Interviewer: The target is cell wall / vacuolar inhibitor of fructosidase 2, from Arabidopsis thaliana.

Target sequence: KSNTTTIIESTCKTTNYYKFCVSALKSDPRSPTADTKGLASIMVGVGMTNATSTANYIAGNLSATVKDTVLKKVLQDCSEKYALAADSLRLTIQDLDDEAYDYASMHVLAAQDYPNVCRNIFRRVKGLAYPVEIRRREASLRRICGVVSGILDRLVE

Starting minibinder: SEEEHREVLRRLEAAIARLIELFGGPNPRFEEFVERFGAKEEDQEELLNILLRFIERYERREARR

In silico complex, binder last:
């Protein structure tokens, strides 16, 4: 238990989101037996869940209930980008298993960037407000991906 | 706008070539990555940004050696 806490803390020190990183890893039952690669995989899983939940929220709670065809299309496009983010994180798991850490890093950067694509789609349509809840979920995924990138930096050292 | 897009493509091709060089030659895993994230014209600028960020991280890492 103390060794697991030490590994989590030392791993999270390489990230810009120390308290979030420690809290997320300590809450996962797999962390006590994980090495640094395992901790990265756990955080990638948190990101996959976040991205999938966001895609479903946009499609089900927003796009499905909107009648404006322009807004509906933009929301559908955004939902697809978050699904691609989740898929990129799934590929990150494969890269970690293969110890292909440079590719894991590229897939995490792509996952982090898909929310930016969604925001830019909104920005290009005149008069369309970027929903507050999507902005919150964008920030959450960006933070998770930032933590993963920090852990990957430790692995490629 | 059309000229801006051509510039993005030029820079993207240069970034891809640079990464192929850094990785020691053509690589199917990298080709799959580029196809996945660069298939749509609208995504090509974001792919460029991803590759440039990765190149910067990679070069910074190598400078510490």

Designer: Every structure and every change in binding here is a prediction, not a measurement.

Interviewer: What does Phe33Ile + Leu51Val do to the binder?

Designer: Predicted binding is greatly reduced. Phe33, in the binder's second helix, lies against the target's Met106, His107 and Ala110, and isoleucine reaches only the first two. Position 51, in the third helix, just grazes target Met106 either way. The missing ring is the likelier cause, though the pairing leaves that open. The starting design remains the reference.

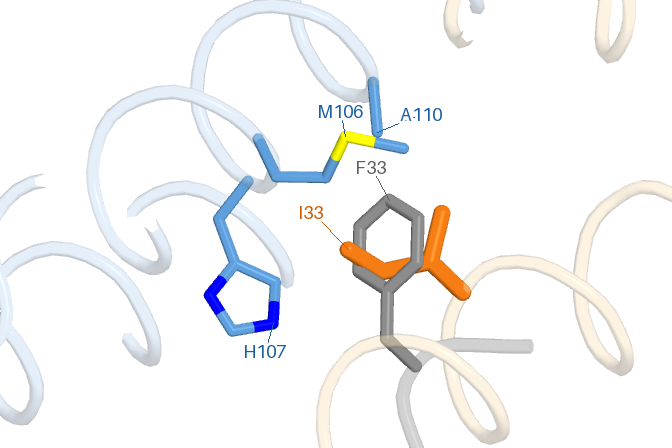
Binder swap Phe33Ile, with the old side chain gray, the new one orange, and target Met106, His107 and Ala110 blue. Throughout, dashed lines are the polar contacts of just the one model drawn; a bond that most other predictions lack is treated as absent in the text.

Interviewer: And Phe23Ile + Phe30Ile?

Designer: Predicted binding is essentially unchanged, so neither swap is kept. Both rings rest on target Tyr103 and Met106. Ile23, in the binder's first helix, only brushes target Asp102 and Tyr103, while Ile30, in the second, keeps the Tyr103 contact. Binder Leu19 now meets target Met106, which may compensate.

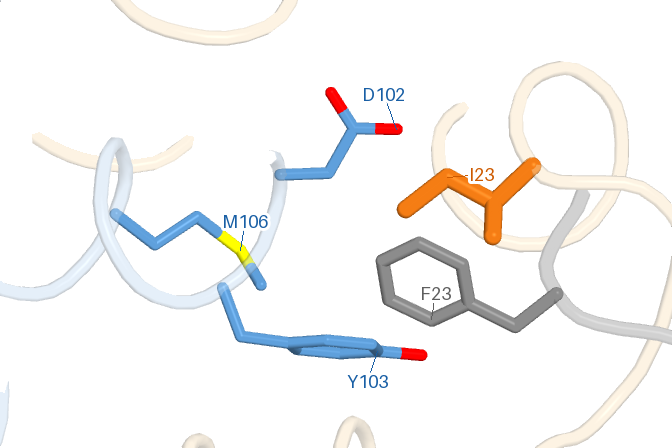
Binder swap Phe23Ile beside target Asp102, Tyr103 and Met106.

Interviewer: How does Asn27Phe + Asp43Val fare?

Designer: It is predicted to bind far worse. In the reference, the binder's loop residue Asn27 hydrogen-bonds to target Tyr103, and its third-helix Asp43 forms a salt bridge with target Lys81. Neither nonpolar replacement can make those bonds, but the variant cannot be placed reliably on the target, so the cause is unclear.

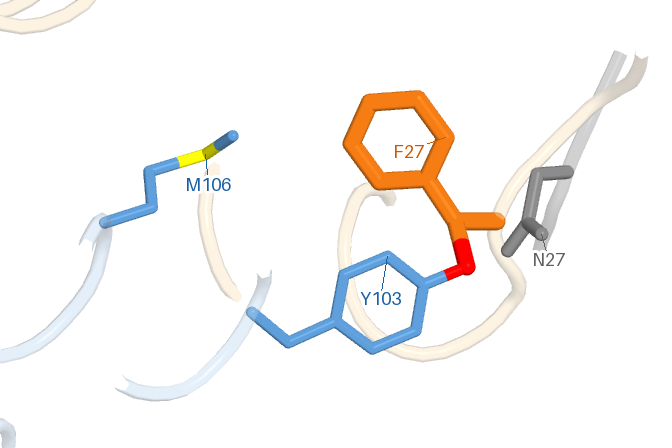
Binder swap Asn27Phe with target Tyr103 and Met106.

Interviewer: What about Ile50Asp + Arg61Asn?

Designer: Predicted affinity is much lower. Both positions are on the binder's third helix: Ile50 sits against target Leu109, Ala110 and Asp113, while Arg61 pairs with target Asp102 and touches Val156. The variant's placement is uncertain. Plausibly, an acid is costly on a partly nonpolar patch beside another acid, and asparagine cannot replace the salt bridge.

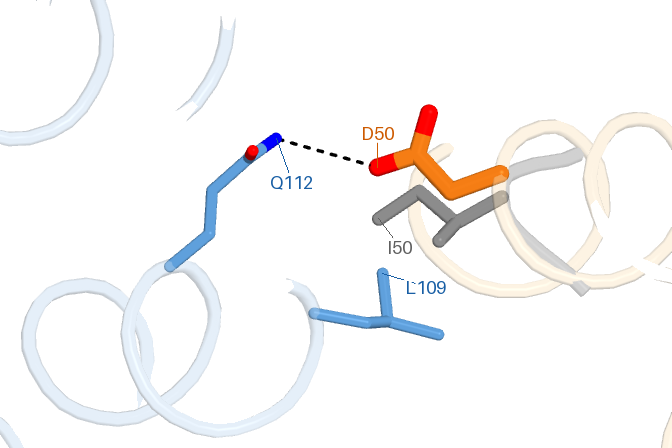
Binder swap Ile50Asp near target Leu109 and Gln112, with the old binder overlaid on the new pose.

Interviewer: What happens with Phe33Glu + Arg61Phe?

Designer: Predicted binding is sharply reduced, and no dependable arrangement of the complex emerges. The binder trades the ring covering target Met106, His107 and Ala110 for a charge, and gives up the arginine that pairs with target Asp102. Either loss could be responsible.

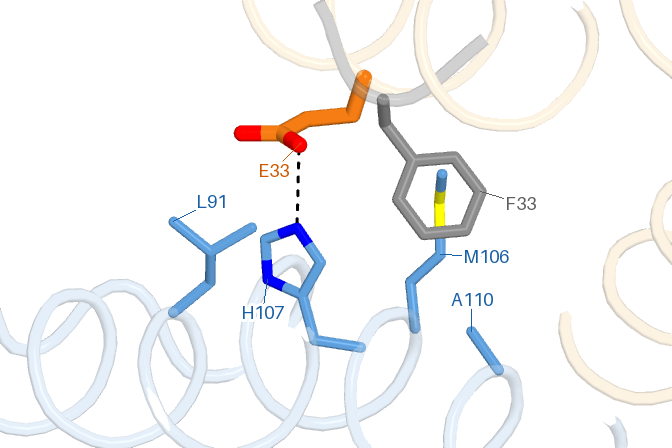
Binder swap Phe33Glu among target Leu91, Met106, His107 and Ala110.

Interviewer: And a round with Phe23His + Arg36His?

Designer: That is predicted to bind worse. Arg36, in the binder's second helix, forms a salt bridge with target Asp87 and leans on Leu91. Histidine, shorter and mostly neutral, hardly reaches either. Binder His23 also leaves target Tyr103 and Met106, merely skimming Asp102. Thinner contact at both sites may explain the drop.

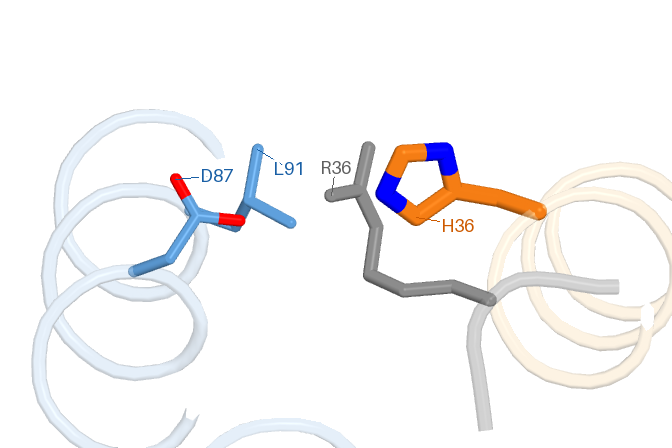
Binder swap Arg36His with target Asp87 and Leu91.

Interviewer: Where does Asp43Leu + Ile50Val land?

Designer: Predicted binding is improved, and this becomes the reference. Binder position 43 exchanges its salt bridge to target Lys81 for nonpolar contact with Val117. Binder Val50 keeps target Leu109 and Asp113 but loses Ala110. I suspect the leucine helps, since covering a nonpolar surface can be worth more than an exposed charge pair, but neither swap is tested alone.

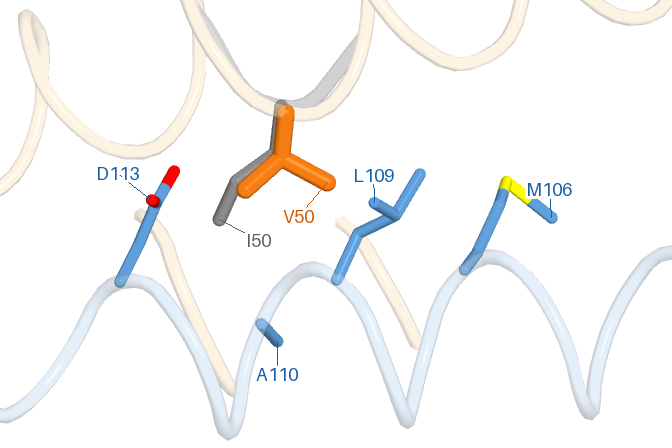
Binder swap Ile50Val against target Met106, Leu109, Ala110 and Asp113.

Interviewer: From there, what does Phe23Leu + Phe33Tyr do?

Designer: Predicted affinity stays about level, and the reference stands. Binder Leu23 holds target Asp102 and Tyr103 while letting go of Met106. Binder Tyr33 preserves the phenylalanine's contacts and adds target Leu91, which fits a site that accommodates an aromatic ring.

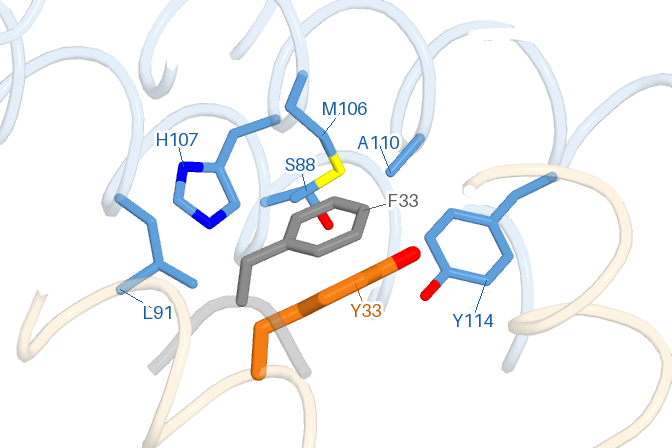
Binder swap Phe33Tyr near target Leu91, Met106, His107 and Ala110, with the old binder overlaid on the new pose.

Interviewer: How about Phe33Lys + Arg36Asn?

Designer: The pair is predicted to bind much worse. Binder Lys33 hydrogen-bonds to target Ser88 and touches Leu91 and His107, but abandons Met106 and Ala110. Binder Asn36 makes no lasting contact, whereas the arginine engages target Asp87, Ser88 and Leu91. The lysine's new bond apparently cannot make up for losing both a ring and a salt bridge.

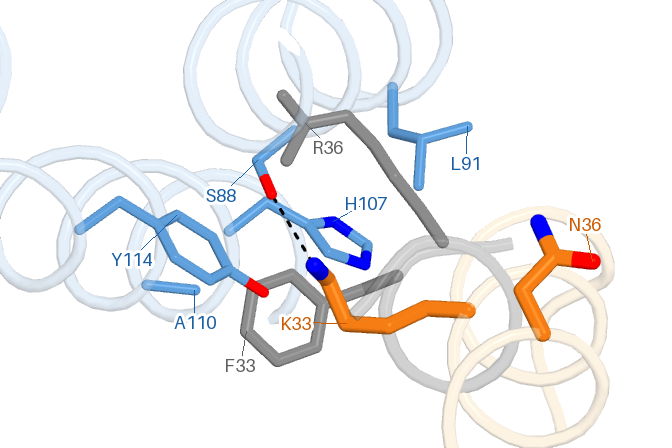
Binder swaps Phe33Lys + Arg36Asn near target Ser88, Leu91, His107 and Ala110, with the old binder overlaid on the new pose.

Interviewer: What comes of Arg61Trp + Arg64Ala?

Designer: Predicted affinity is probably lower, so the reference holds. These arginines, late in the binder's third helix, pair with target Asp102 and Glu157 respectively. Tryptophan spreads over target Asp102, Ser105 and Val156 and hydrogen-bonds to Asp153, while alanine scarcely reaches Glu157. This acidic area may prefer positive charge to bulk.

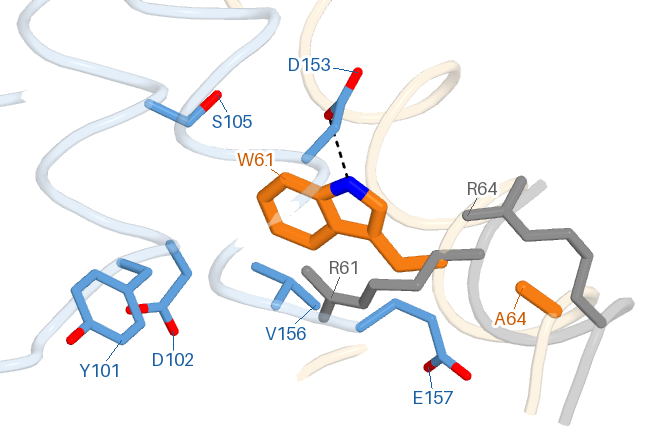
Binder swaps Arg61Trp + Arg64Ala with target Asp102, Ser105, Asp153, Val156 and Glu157.

Interviewer: And Glu46Phe + Leu52Gln?

Designer: Predicted binding is about unchanged, and neither is carried forward. On the binder's third helix, Glu46 touches target Val117, and phenylalanine adds Ala110, Asp113 and Tyr114. Position 52 has no stable contact before or after. Losses nearby may offset the gain: binder Arg36 drops its salt bridge to target Asp87, and binder Phe37 comes off target Tyr114.

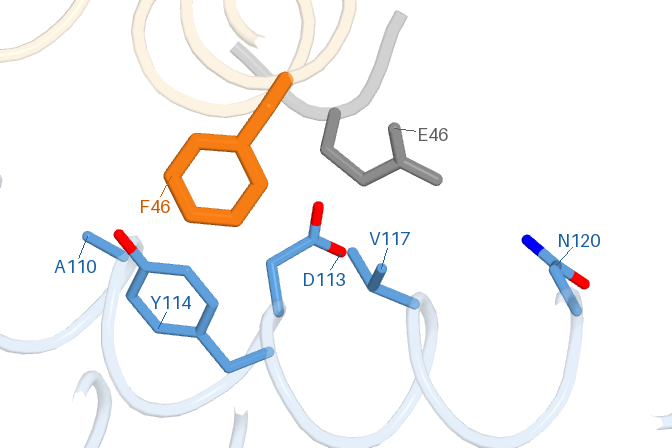
Binder swap Glu46Phe beside target Ala110, Asp113, Tyr114 and Val117.

Interviewer: What does Phe23Leu + Phe37His give?

Designer: Higher predicted affinity, and a new reference. Phe37, in the binder's second helix, rests on target Ala110 and Tyr114. Histidine nestles against target Leu84, Ser88 and Tyr114, hydrogen-bonding to Asp87 and Tyr114. Binder Lys40 also gains a salt bridge with target Glu80. Binder Leu23 again gives up target Met106, as in its earlier, neutral pairing, so I lean toward the histidine as the cause: a polar ring suits these polar neighbors.

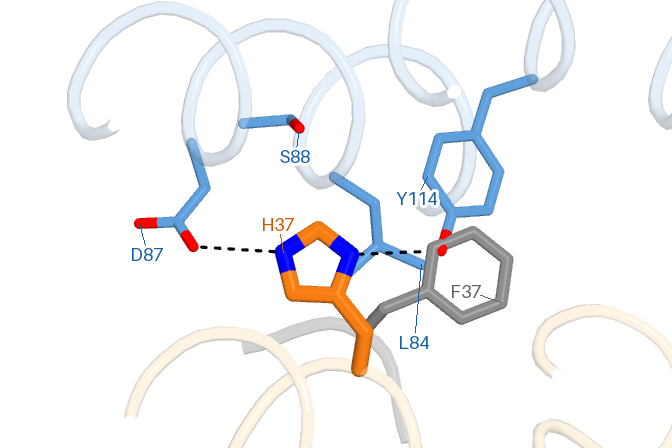
Binder swap Phe37His among target Leu84, Asp87, Ser88 and Tyr114, with the old binder overlaid on the new pose.

Interviewer: How does Arg29Lys + Tyr58Arg compare?

Designer: Predicted binding is reduced. Arg29, in the binder's second helix, bridges target Asp95 and Asp98, whereas lysine pairs only with Asp95 and touches Tyr103. Binder position 58 turns its contact with target Asp102 into a salt bridge, but the binder shifts, and its Leu19 and Leu23 lose contacts. Arginine's broad charged tip may span the two acids better, though the shift blurs the cause.

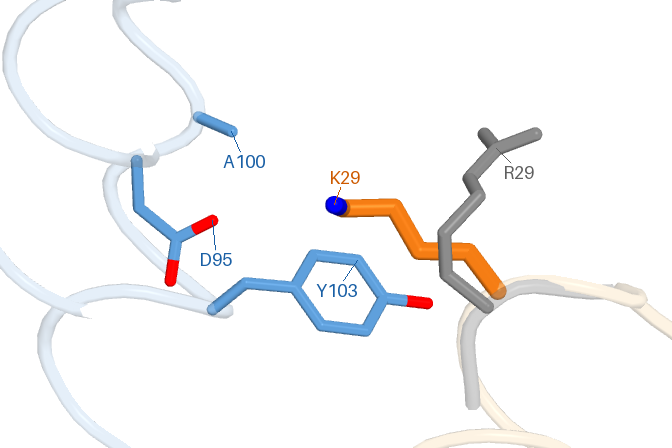
Binder swap Arg29Lys near target Asp95, Ala100 and Tyr103, with the old binder overlaid on the new pose.

Interviewer: What about Asn27Ser + Glu46Met?

Designer: It is predicted to bind slightly better, and both swaps join the reference. Binder Ser27 hydrogen-bonds to target Tyr103, replacing the asparagine's bond, which by now goes to Asp95. Binder Met46 forgoes a salt bridge with target Lys81, keeps Val117, and adds Asp113 and Tyr114. That packing may help, although phenylalanine makes similar contacts in a round with no net gain.

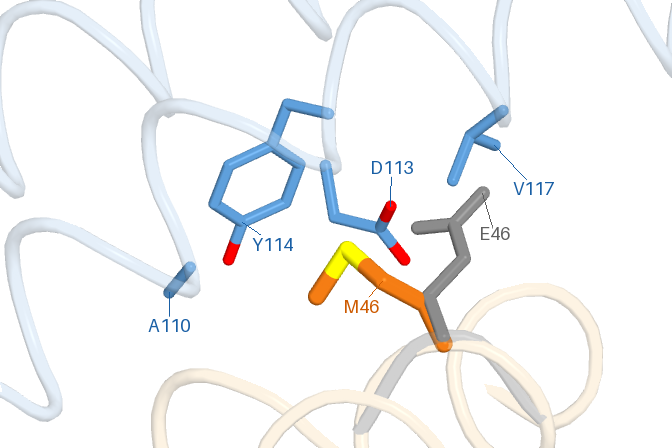
Binder swap Glu46Met near target Ala110, Asp113, Tyr114 and Val117, with the old binder overlaid on the new pose.

Interviewer: And Leu43Asp + Met46Arg?

Designer: Predicted affinity is lower. Binder Leu43 lies against target Lys81, Tyr114 and Val117, while aspartate only grazes Lys81. Binder Arg46 retains target Asp113 and Tyr114 and hydrogen-bonds to the tyrosine. Neither charged replacement covers target Val117, which suggests that this nonpolar contact matters.

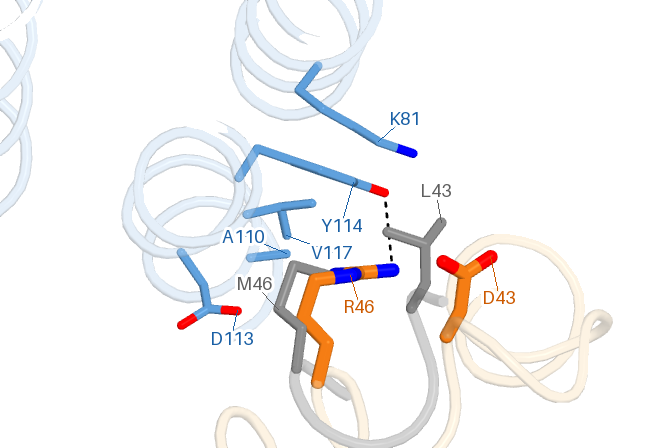
Binder swaps Leu43Asp + Met46Arg with target Lys81, Asp113, Tyr114 and Val117.

Interviewer: What is the effect of His37Val + Phe54Leu?

Designer: The variant is predicted to bind worse, so the reference stays. Binder His37 now contacts target His107, Ala110 and Tyr114, hydrogen-bonding to the tyrosine, which valine only just reaches. On the binder's third helix, Leu54 keeps target Met106 and Leu109 but loses the ring's contact with Asp102 and Ser105. Both smaller side chains may contribute.

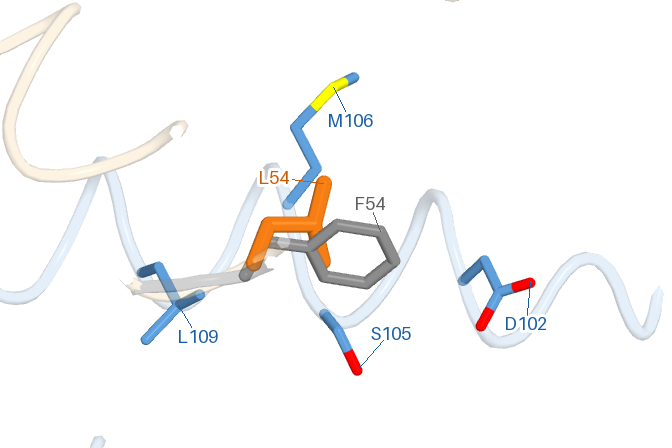
Binder swap Phe54Leu against target Asp102, Ser105, Met106 and Leu109.

Interviewer: Which design ranks best overall?

Designer: The one carrying Phe23Leu + Asn27Ser + Phe37His + Asp43Leu + Glu46Met + Ile50Val. It is predicted to bind far better than the start, with a confidently modelled interface.

Its sequence: SEEEHREVLRRLEAAIARLIELLGGPSPRFEEFVERHGAKEELQEMLLNVLLRFIERYERREARR

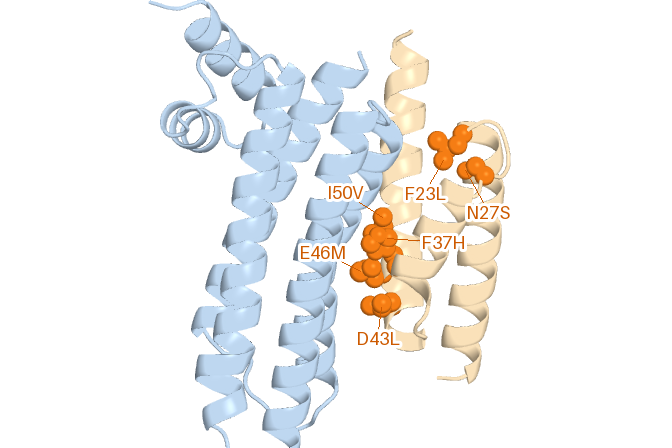
The whole complex, with the target pale blue, the binder pale orange, and side chains that differ from the start as orange spheres.

Interviewer: So what does this target want from a binder?

Designer: The swaps come in pairs, so each preference is an inference. In the center, the predictions favor aromatic rings at binder positions 33 and 54, around target Met106, and a compact nonpolar residue at 50, against Leu109. Near target Tyr114, they favor a hydrogen-bonding ring at binder position 37, with leucine at 43 and perhaps methionine at 46 covering Val117.

Around the edges, they favor arginine at binder position 29, facing target Asp95 and Asp98, and probably at 61 and 64, facing Asp102 and Glu157. Binder Arg36 also seems worth keeping, although in the best design it rests on target Leu91 without its earlier salt bridge. Binder positions 23 and 30 tolerate smaller nonpolar side chains, and a small polar residue suits 27.

The predictions argue against a charge at binder position 33, an acid at 50, phenylalanine at 27, charging 43 and 46 together, or shrinking 37 and 54 together.